Designing a minibinder against a DNA starvation protection protein

How do you cover a surface where oily rings and charged groups lie side by side? That is the problem posed by this largely helical site on the DNA starvation/stationary phase protection protein from Bacillaceae. Aromatic side chains favor close nonpolar packing, while their acidic and basic neighbors need water or a polar partner.

The target sequence: MRGDVLVSNQLHTFLNQQVANFAVLTEKLHHFHYYVNGTSFFTLHNELREEFKYSFERVDDFSERLLMVGGKPITSLKEYLEHTTLVENQKEFKDAQSMLETVIKDYTQLVSELKTGIELADAANDPVSEDFFIGIITYFEDRIWQFKSFLGK

The starting binder, 92 residues long, meets the site with two helices: GREEFEEAIEELMEEFGEIMEEAFEAFFEGREERVEEIAEASKGNDPAGKRMAAALLAEMRKERRAFFQFAEEMDEEFEAELEELEEEAEEQ

Co-folded model of the target and the binder:
């Protein structure tokens, strides 16, 4: 009984952490989309557009999931920065490679966190949240592979 | 020449980047009240509260779709401006 409340609170905290993470990730990807330059500019500009759109939609998906399971999503930029586990972009990046390496690092970290979230969802008997996390992991692992292949030289 | 073309692209990217950054901030901040209303309506197990929460959620999804449409229109405008800059550079 008290264990059930603790498990639900852990899942709510995790979902809110992901609200913050995807809000911060959206801003990071938006910056890369509009500031990437160099010999691969046109290719990366288009790819990064898709990435920030994906991330932006996940902010609402996590927020809505949190509401559905009885939690309250955070909504302010201050709260996003306080709760995120991601690091904000530095003000200047040397080149597109360093931007993509940051994307790969962030996606890899979020995959690891979402795998932990699967354990929390399982403990809470929440297969809907589990399925939701798996879908995002699938997307990110595919993109990590693609971006690493792009940099593979 | 090429240096002027690259500076024009950088200026265009900065302009649209600032527009979208402000739009993202406004969108996230604008839904705070609705999120709080949904959370409050969802606390009870009563059918009226659940209907209100569902209606508010539908409004949030509609606002998200409108924001996506705005973002796509801005992206299309950016691409059109970029194409014009490329054509001007080729003519010189």
């Amino acid at each position: 009984m008290r264990g059930d409340v603790l498990v639900s609170n852990q899942l709510h905290t995790f979902l809110n952490q992901q609200v913050a993470n995807f809000a911060v990730l959206t801003e990071k990807l938006h910056h890369f989309h509009y500031y990437v330059n160099g010999t691969s500019f046109f290719t990366l500009h288009n790819e990064l557009r898709e990435e920030f759109k994906y991330s932006f939609e996940r902010v609402d998906d996590f927020s809505e999931r949190l509401l559905m399971v009885g939690g309250k999503p955070i909504t302010s930029l201050k709260e996003y920065l306080e709760h995120t586990t991601l690091v904000e972009n530095q003000k200047e990046f040397k080149d597109a490679q360093s931007m993509l390496e940051t994307v790969i690092k962030d996606y890899t970290q979020l995959v690891s966190e979402l795998k932990t979230g699967i354990e929390l969802a399982d403990a809470a008997n929440d297969p809907v949240s589990e399925d939701f996390f798996i879908g995002i992991i699938t997307y990110f692992e595919d993109r990590i592979w693609q971006f690493k292949s792009f940099l593979g030289k | 020449g090429r240096e002027e073309f690259e500076e024009a692209i950088e200026e265009l990217m900065e302009e649209f980047g600032e527009i979208m950054e402000e739009a993202f901030e406004a969108f996230f901040e604008g839904r705070e009240e609705r999120v709080e209303e949904i959370a409050e309506a969802s606390k009870g197990n009563d059918p009226a509260g659940k209907r209100m929460a569902a209606a508010l959620l539908a409004e949030m999804r509609k606002e998200r779709r409108a924001f996506f449409q705005f973002a796509e229109e801005m992206d299309e405008e950016f691409e059109a401006e970029l194409e014009e800059l490329e054509e001007e550079a080729e003519e010189q």

Every structure and outcome here comes from computation, and no affinity has been measured. Each round swaps one or more binder residues and compares the result with the parent sequence, the best design so far.

Round 1. With tyrosine in place of Phe28, the target is predicted to be bound about as well as by the parent sequence. The ring still rests against target Phe56 and Tyr80 but leaves Val59. The added hydroxyl finds no hydrogen bond across the interface, and phenylalanine stays.

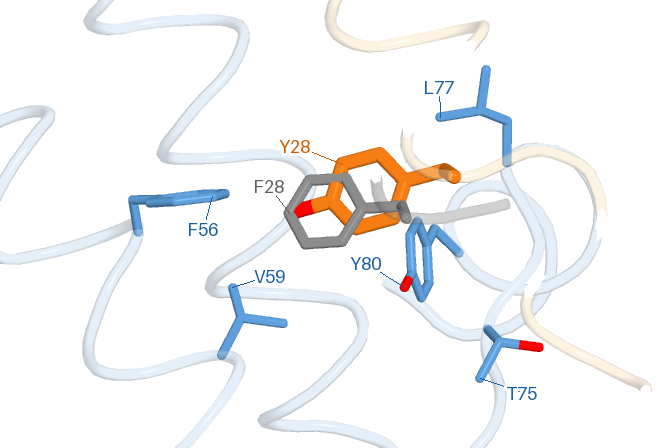
Tyrosine in place of Phe28 near target Phe56, Val59 and Tyr80, with the old side chain gray, the new one orange and target residues blue. Here and below, any dashes link polar atoms that lie close in one sampled model; the text counts only contacts that most of the models share.

Round 2. As for leucine in place of Phe68, predicted binding improves. Leucine keeps the ring's contacts with target Lys53 and Phe56 and adds Glu57, while the binder's Arg64 settles against target Phe56 and Glu57. A smaller hydrophobic group may let this stretch of the second helix fit more closely. The swap joins the parent sequence.

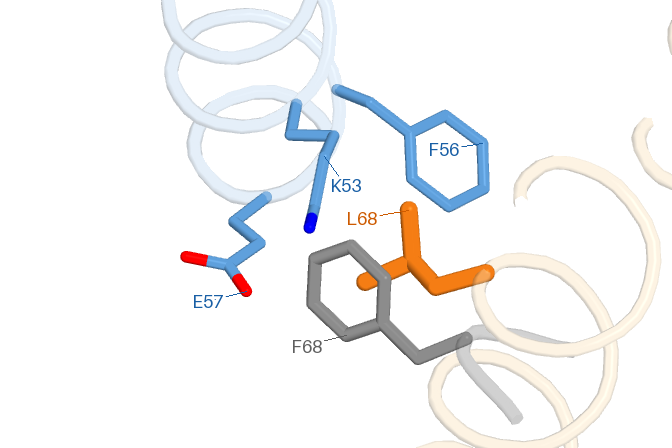
Leucine in place of Phe68, with target Lys53, Phe56 and Glu57.

Round 3. Histidine in place of Arg31, lysine in place of Leu57 and isoleucine in place of Phe67 bring a large loss in predicted affinity. His31 touches target Asp60 without arginine's salt bridge, and Lys57 gives up leucine's contact with target Glu64. Ile67 still meets target Phe56. The lost charge pair is a plausible cause, but the three effects cannot be separated. All are dropped.

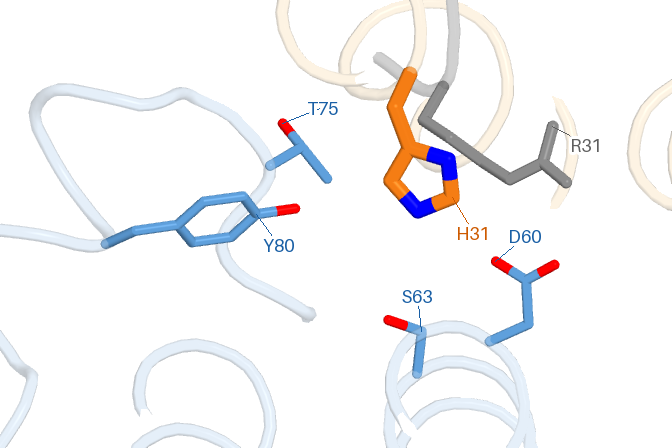
Histidine in place of Arg31, with target Asp60, Ser63 and Tyr80.

Round 4. With tyrosine in place of Asp75, binding is expected to be reduced. Aspartate hydrogen-bonds to target His33 and His45 and forms a salt bridge with Arg49. Tyrosine leans on those same residues and hydrogen-bonds to target Asn46, but that apparently cannot replace a compact negative charge in such a polar spot. Aspartate stays.

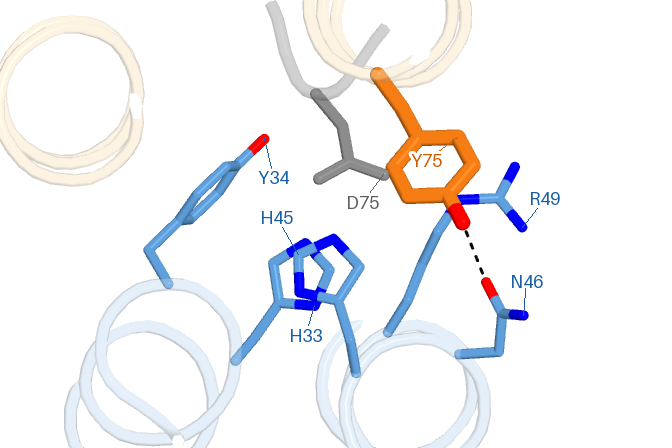
Tyrosine in place of Asp75, with target His33, His45, Asn46 and Arg49.

Round 5. With asparagine in place of Glu25, arginine in place of Phe28 and lysine in place of Arg61, the target is predicted to be bound less well. Asn25 loses touch with target Leu77, and Lys61 only grazes target Glu64, where arginine makes a salt bridge. Arg28 pairs with target Glu27 and touches Leu77, but abandons Phe56 and Tyr80. Any of these losses could outweigh the new salt bridge, and the parent sequence stands.

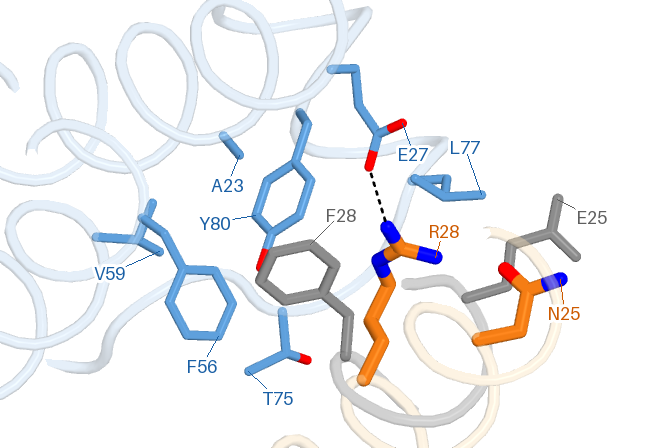
Arginine in place of Phe28 and asparagine in place of Glu25, with target Glu27, Phe56, Leu77 and Tyr80.

Round 6. For leucine in place of Phe24, computed binding improves. Leucine keeps target Thr26, Glu27 and Phe56 while letting go of His30 and Phe52. Nearby, the binder's Phe28 trades target Phe56 for Leu77, which the binder's Glu29 also reaches. The contacts alone do not explain the gain, though the ring may have been too bulky here. Leucine is carried forward.

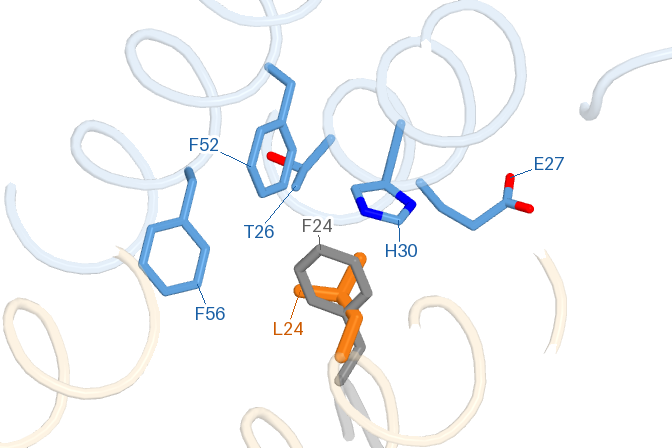
Leucine in place of Phe24, with target Thr26, Glu27, His30, Phe52 and Phe56.

Round 7. Alanine in place of Gly17 gives a gain in predicted affinity. Glycine hardly reaches target Tyr34 and Tyr35, whereas alanine's methyl group sits against both. It probably fills a small gap, and alanine also favors a helix more than glycine does. This becomes the parent sequence.

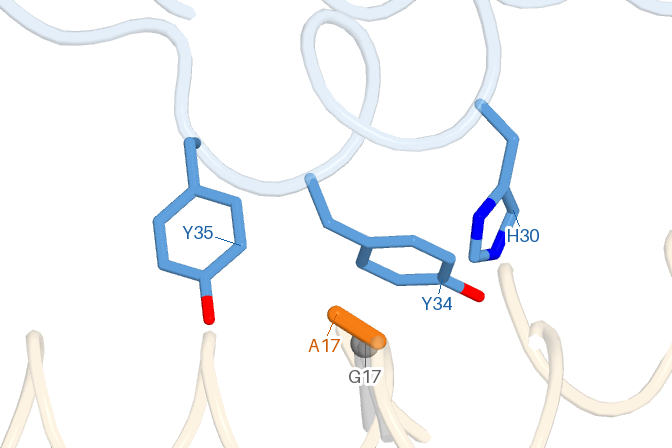
Alanine in place of Gly17, with target His30, Tyr34 and Tyr35.

Round 8. With glutamine in place of Met74, predicted binding is essentially maintained. Both side chains merely brush target Tyr34, so the added polarity probably has little to act on. Methionine is kept.

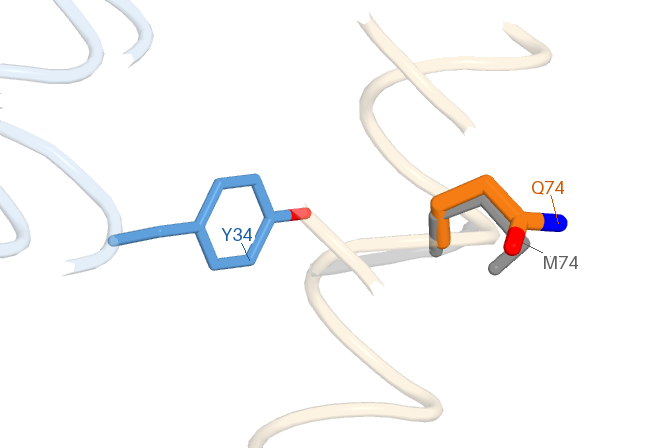
Glutamine in place of Met74, with target Tyr34.

Round 9. With proline in place of Leu24, tryptophan in place of Phe28 and aspartate in place of Glu32, the target is predicted to be bound far less well. No reliable arrangement of the complex emerges, so the new contacts cannot be read. In the parent sequence, Leu24 and Phe28 both lie against target Phe56 and its neighbors, while Glu32 skims target Thr75. Proline could disrupt the first helix and tryptophan could crowd the interface, but neither is tested alone. The set is discarded.

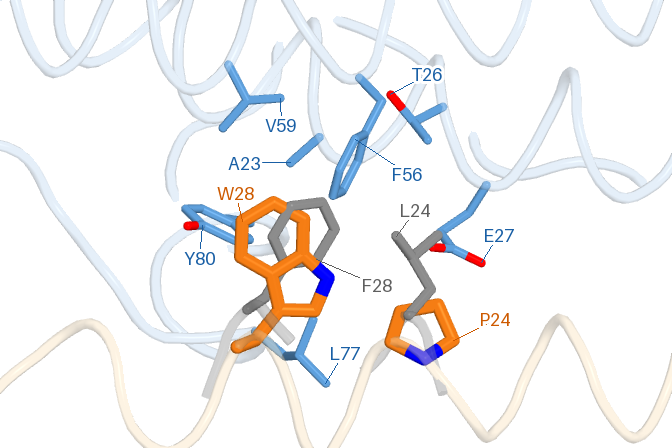
Tryptophan in place of Phe28 and proline in place of Leu24, with target Thr26, Phe56, Val59 and Tyr80.

Round 10. When it comes to lysine in place of Met13, lysine in place of Glu14 and valine in place of Ala71, modelled binding improves. Where methionine makes only glancing contact, Lys13 lies along target Tyr34 and Tyr35 and hydrogen-bonds to the backbone of Val36. Val71 packs against target Phe52, which alanine scarcely reaches, and against Lys53. Position 14 remains at the fringe of target Tyr35. Positions 13 and 71 both offer plausible explanations, but the credit belongs to the group, and all three swaps are kept.

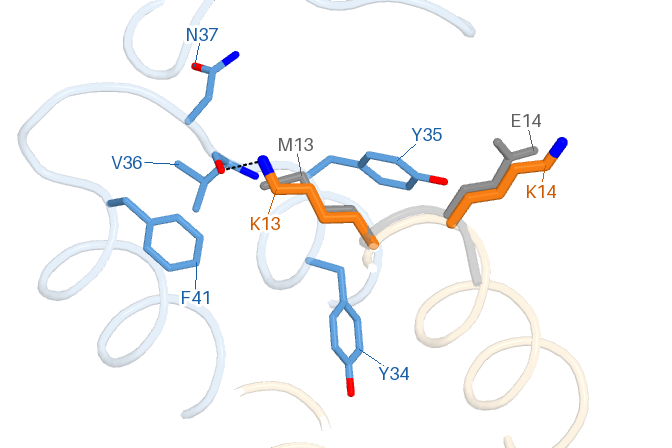
Lysine in place of both Met13 and Glu14, with target Tyr34, Tyr35 and Val36.

Round 11. Tyrosine in place of Phe27, glutamine in place of Met60 and aspartate in place of Glu88 leave predicted affinity about level. Tyr27 keeps the ring contact with target Phe56, and both it and Gln60 gain hydrogen bonds to target Asp60. Position 88 makes no lasting contact in either form. Meanwhile the binder's Leu24 slips off target His30 and Phe52, which it touches in the current parent sequence, perhaps offsetting the new bonds. None of the swaps is kept.

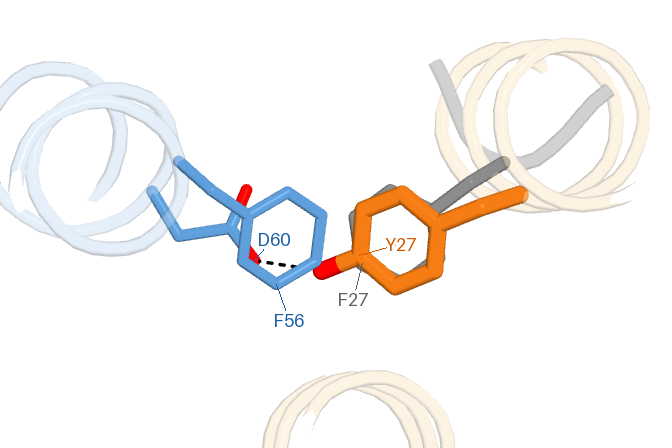
Tyrosine in place of Phe27, with target Phe56 and Asp60.

Round 12. With aspartate in place of Glu72, binding is expected to hold steady. The shorter acid keeps the salt bridge to target Lys53 and loses the one to Arg49, but it also escapes the like charge of target Glu50. These effects may cancel, and glutamate stays.

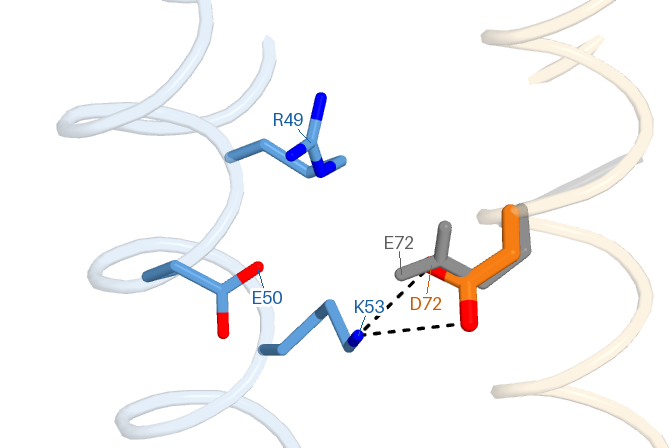
Aspartate in place of Glu72, with target Arg49, Glu50 and Lys53.

Round 13. With tyrosine in place of Phe28, now in the updated parent sequence, the target is predicted to be bound about equally well. Tyrosine retains target Leu77 and Tyr80 but gives up Ala23, Thr26, Phe56 and Val59. The contacts do not explain why this costs so little. As in round 1, either ring seems acceptable, and phenylalanine remains.

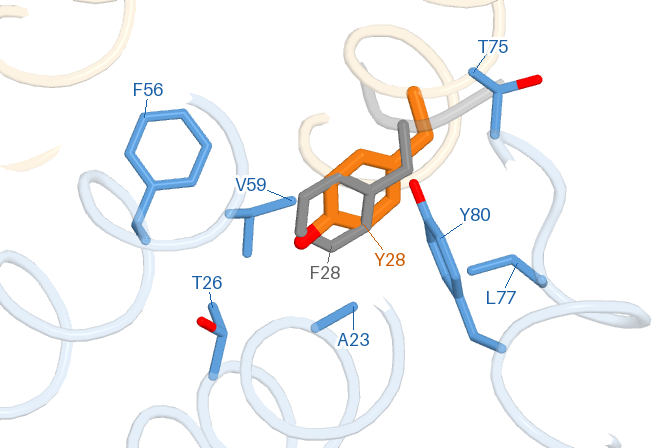
Tyrosine in place of Phe28, with target Phe56, Val59, Leu77 and Tyr80.

Round 14. For tyrosine in place of Phe27, glutamine in place of Glu36 and aspartate in place of Glu72, computed binding is largely unaffected. Tyr27 again hydrogen-bonds to target Asp60, Gln36 loses the salt bridge to target Lys72, and Asp72 pairs only with target Lys53. Gains and losses may balance, or each may be small. The parent sequence is unchanged.

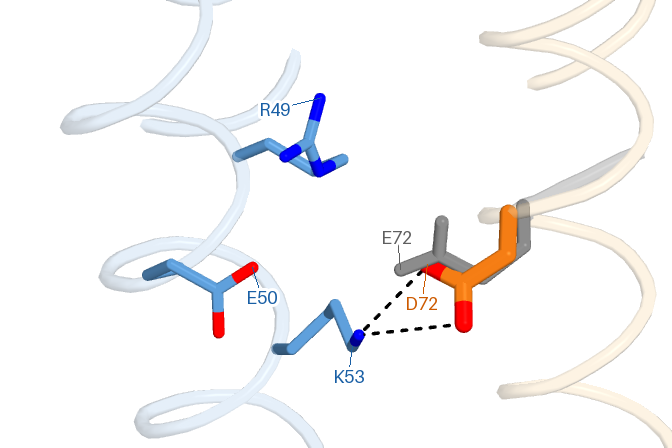
Aspartate in place of Glu72, with target Arg49, Glu50 and Lys53.

Round 15. Asparagine in place of Lys13 produces a loss in predicted affinity. It still touches target Tyr35 but loses Tyr34 and the hydrogen bond to the Val36 backbone. Asparagine is probably too short to lie along both rings and reach that backbone. Lysine stays, though this comparison does not show how much it contributes over methionine in round 10.

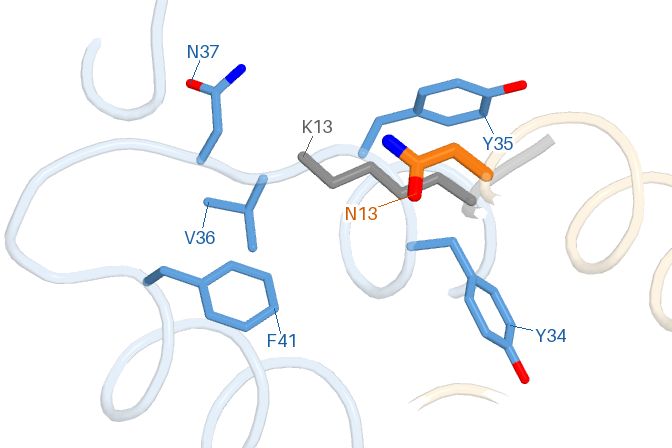
Asparagine in place of Lys13, with target Tyr34, Tyr35 and Val36.

Round 16. With glutamine in place of Glu36 on its own, predicted binding is maintained. The salt bridge to target Lys72 fades to a light touch, and the binder's Val35 loses that lysine too. This charge pair on a target loop seems to add little, perhaps because water competes for it. The swap is not adopted.

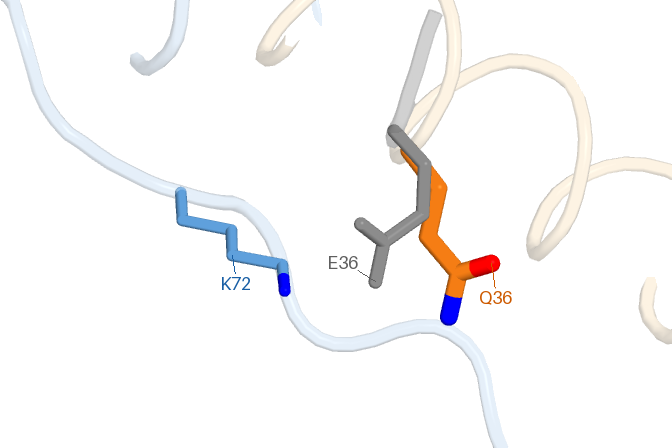
Glutamine in place of Glu36, with target Lys72.

The best design overall is the one from round 10, carrying Lys13, Lys14, Ala17, Leu24, Leu68 and Val71. It is predicted to bind far better than the starting design, and its interface is modelled with confidence.

The final sequence: GREEFEEAIEELKKEFAEIMEEALEAFFEGREERVEEIAEASKGNDPAGKRMAAALLAEMRKERRAFLQFVEEMDEEFEAELEELEEEAEEQ

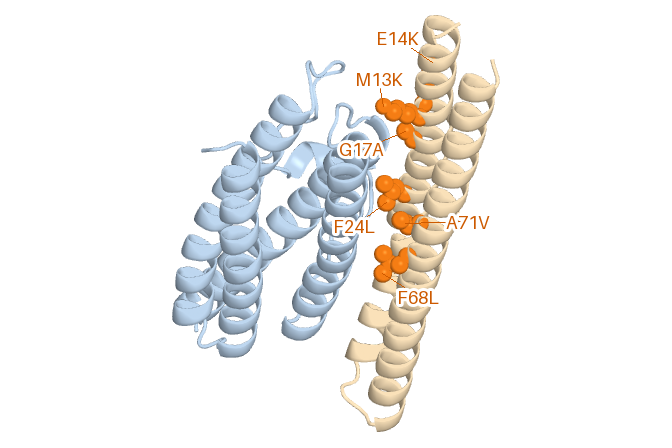
The final complex, with the target pale blue, the binder pale orange and the side chains that differ from the start as orange spheres.

So what does this target want? Around its Phe56, the predictions favor hydrophobic side chains of the right size: leucine over phenylalanine at binder positions 24 and 68, alongside rings at 27 and 28, where tyrosine appears tolerated. At target Tyr34 and Tyr35, they favor alanine over glycine at binder position 17 and the reach of lysine over asparagine at 13. The binder's Val71, against target Phe52, belongs to a favored combination.

Among the charges, the clearest predicted preference is for the binder's Asp75 facing target His33, His45 and Arg49. The binder's Arg31 and Arg61, paired with target Asp60 and Glu64, also look worth keeping, though they are only replaced alongside other swaps. Binder positions 36, 72 and 74 accept the substitutions tried, and extra hydrogen bonds to target Asp60 bring no net predicted gain in the combinations tested. The predictions argue against tyrosine at binder position 75 and asparagine at 13 and, less directly, against a charge at 28 or proline within the first helix.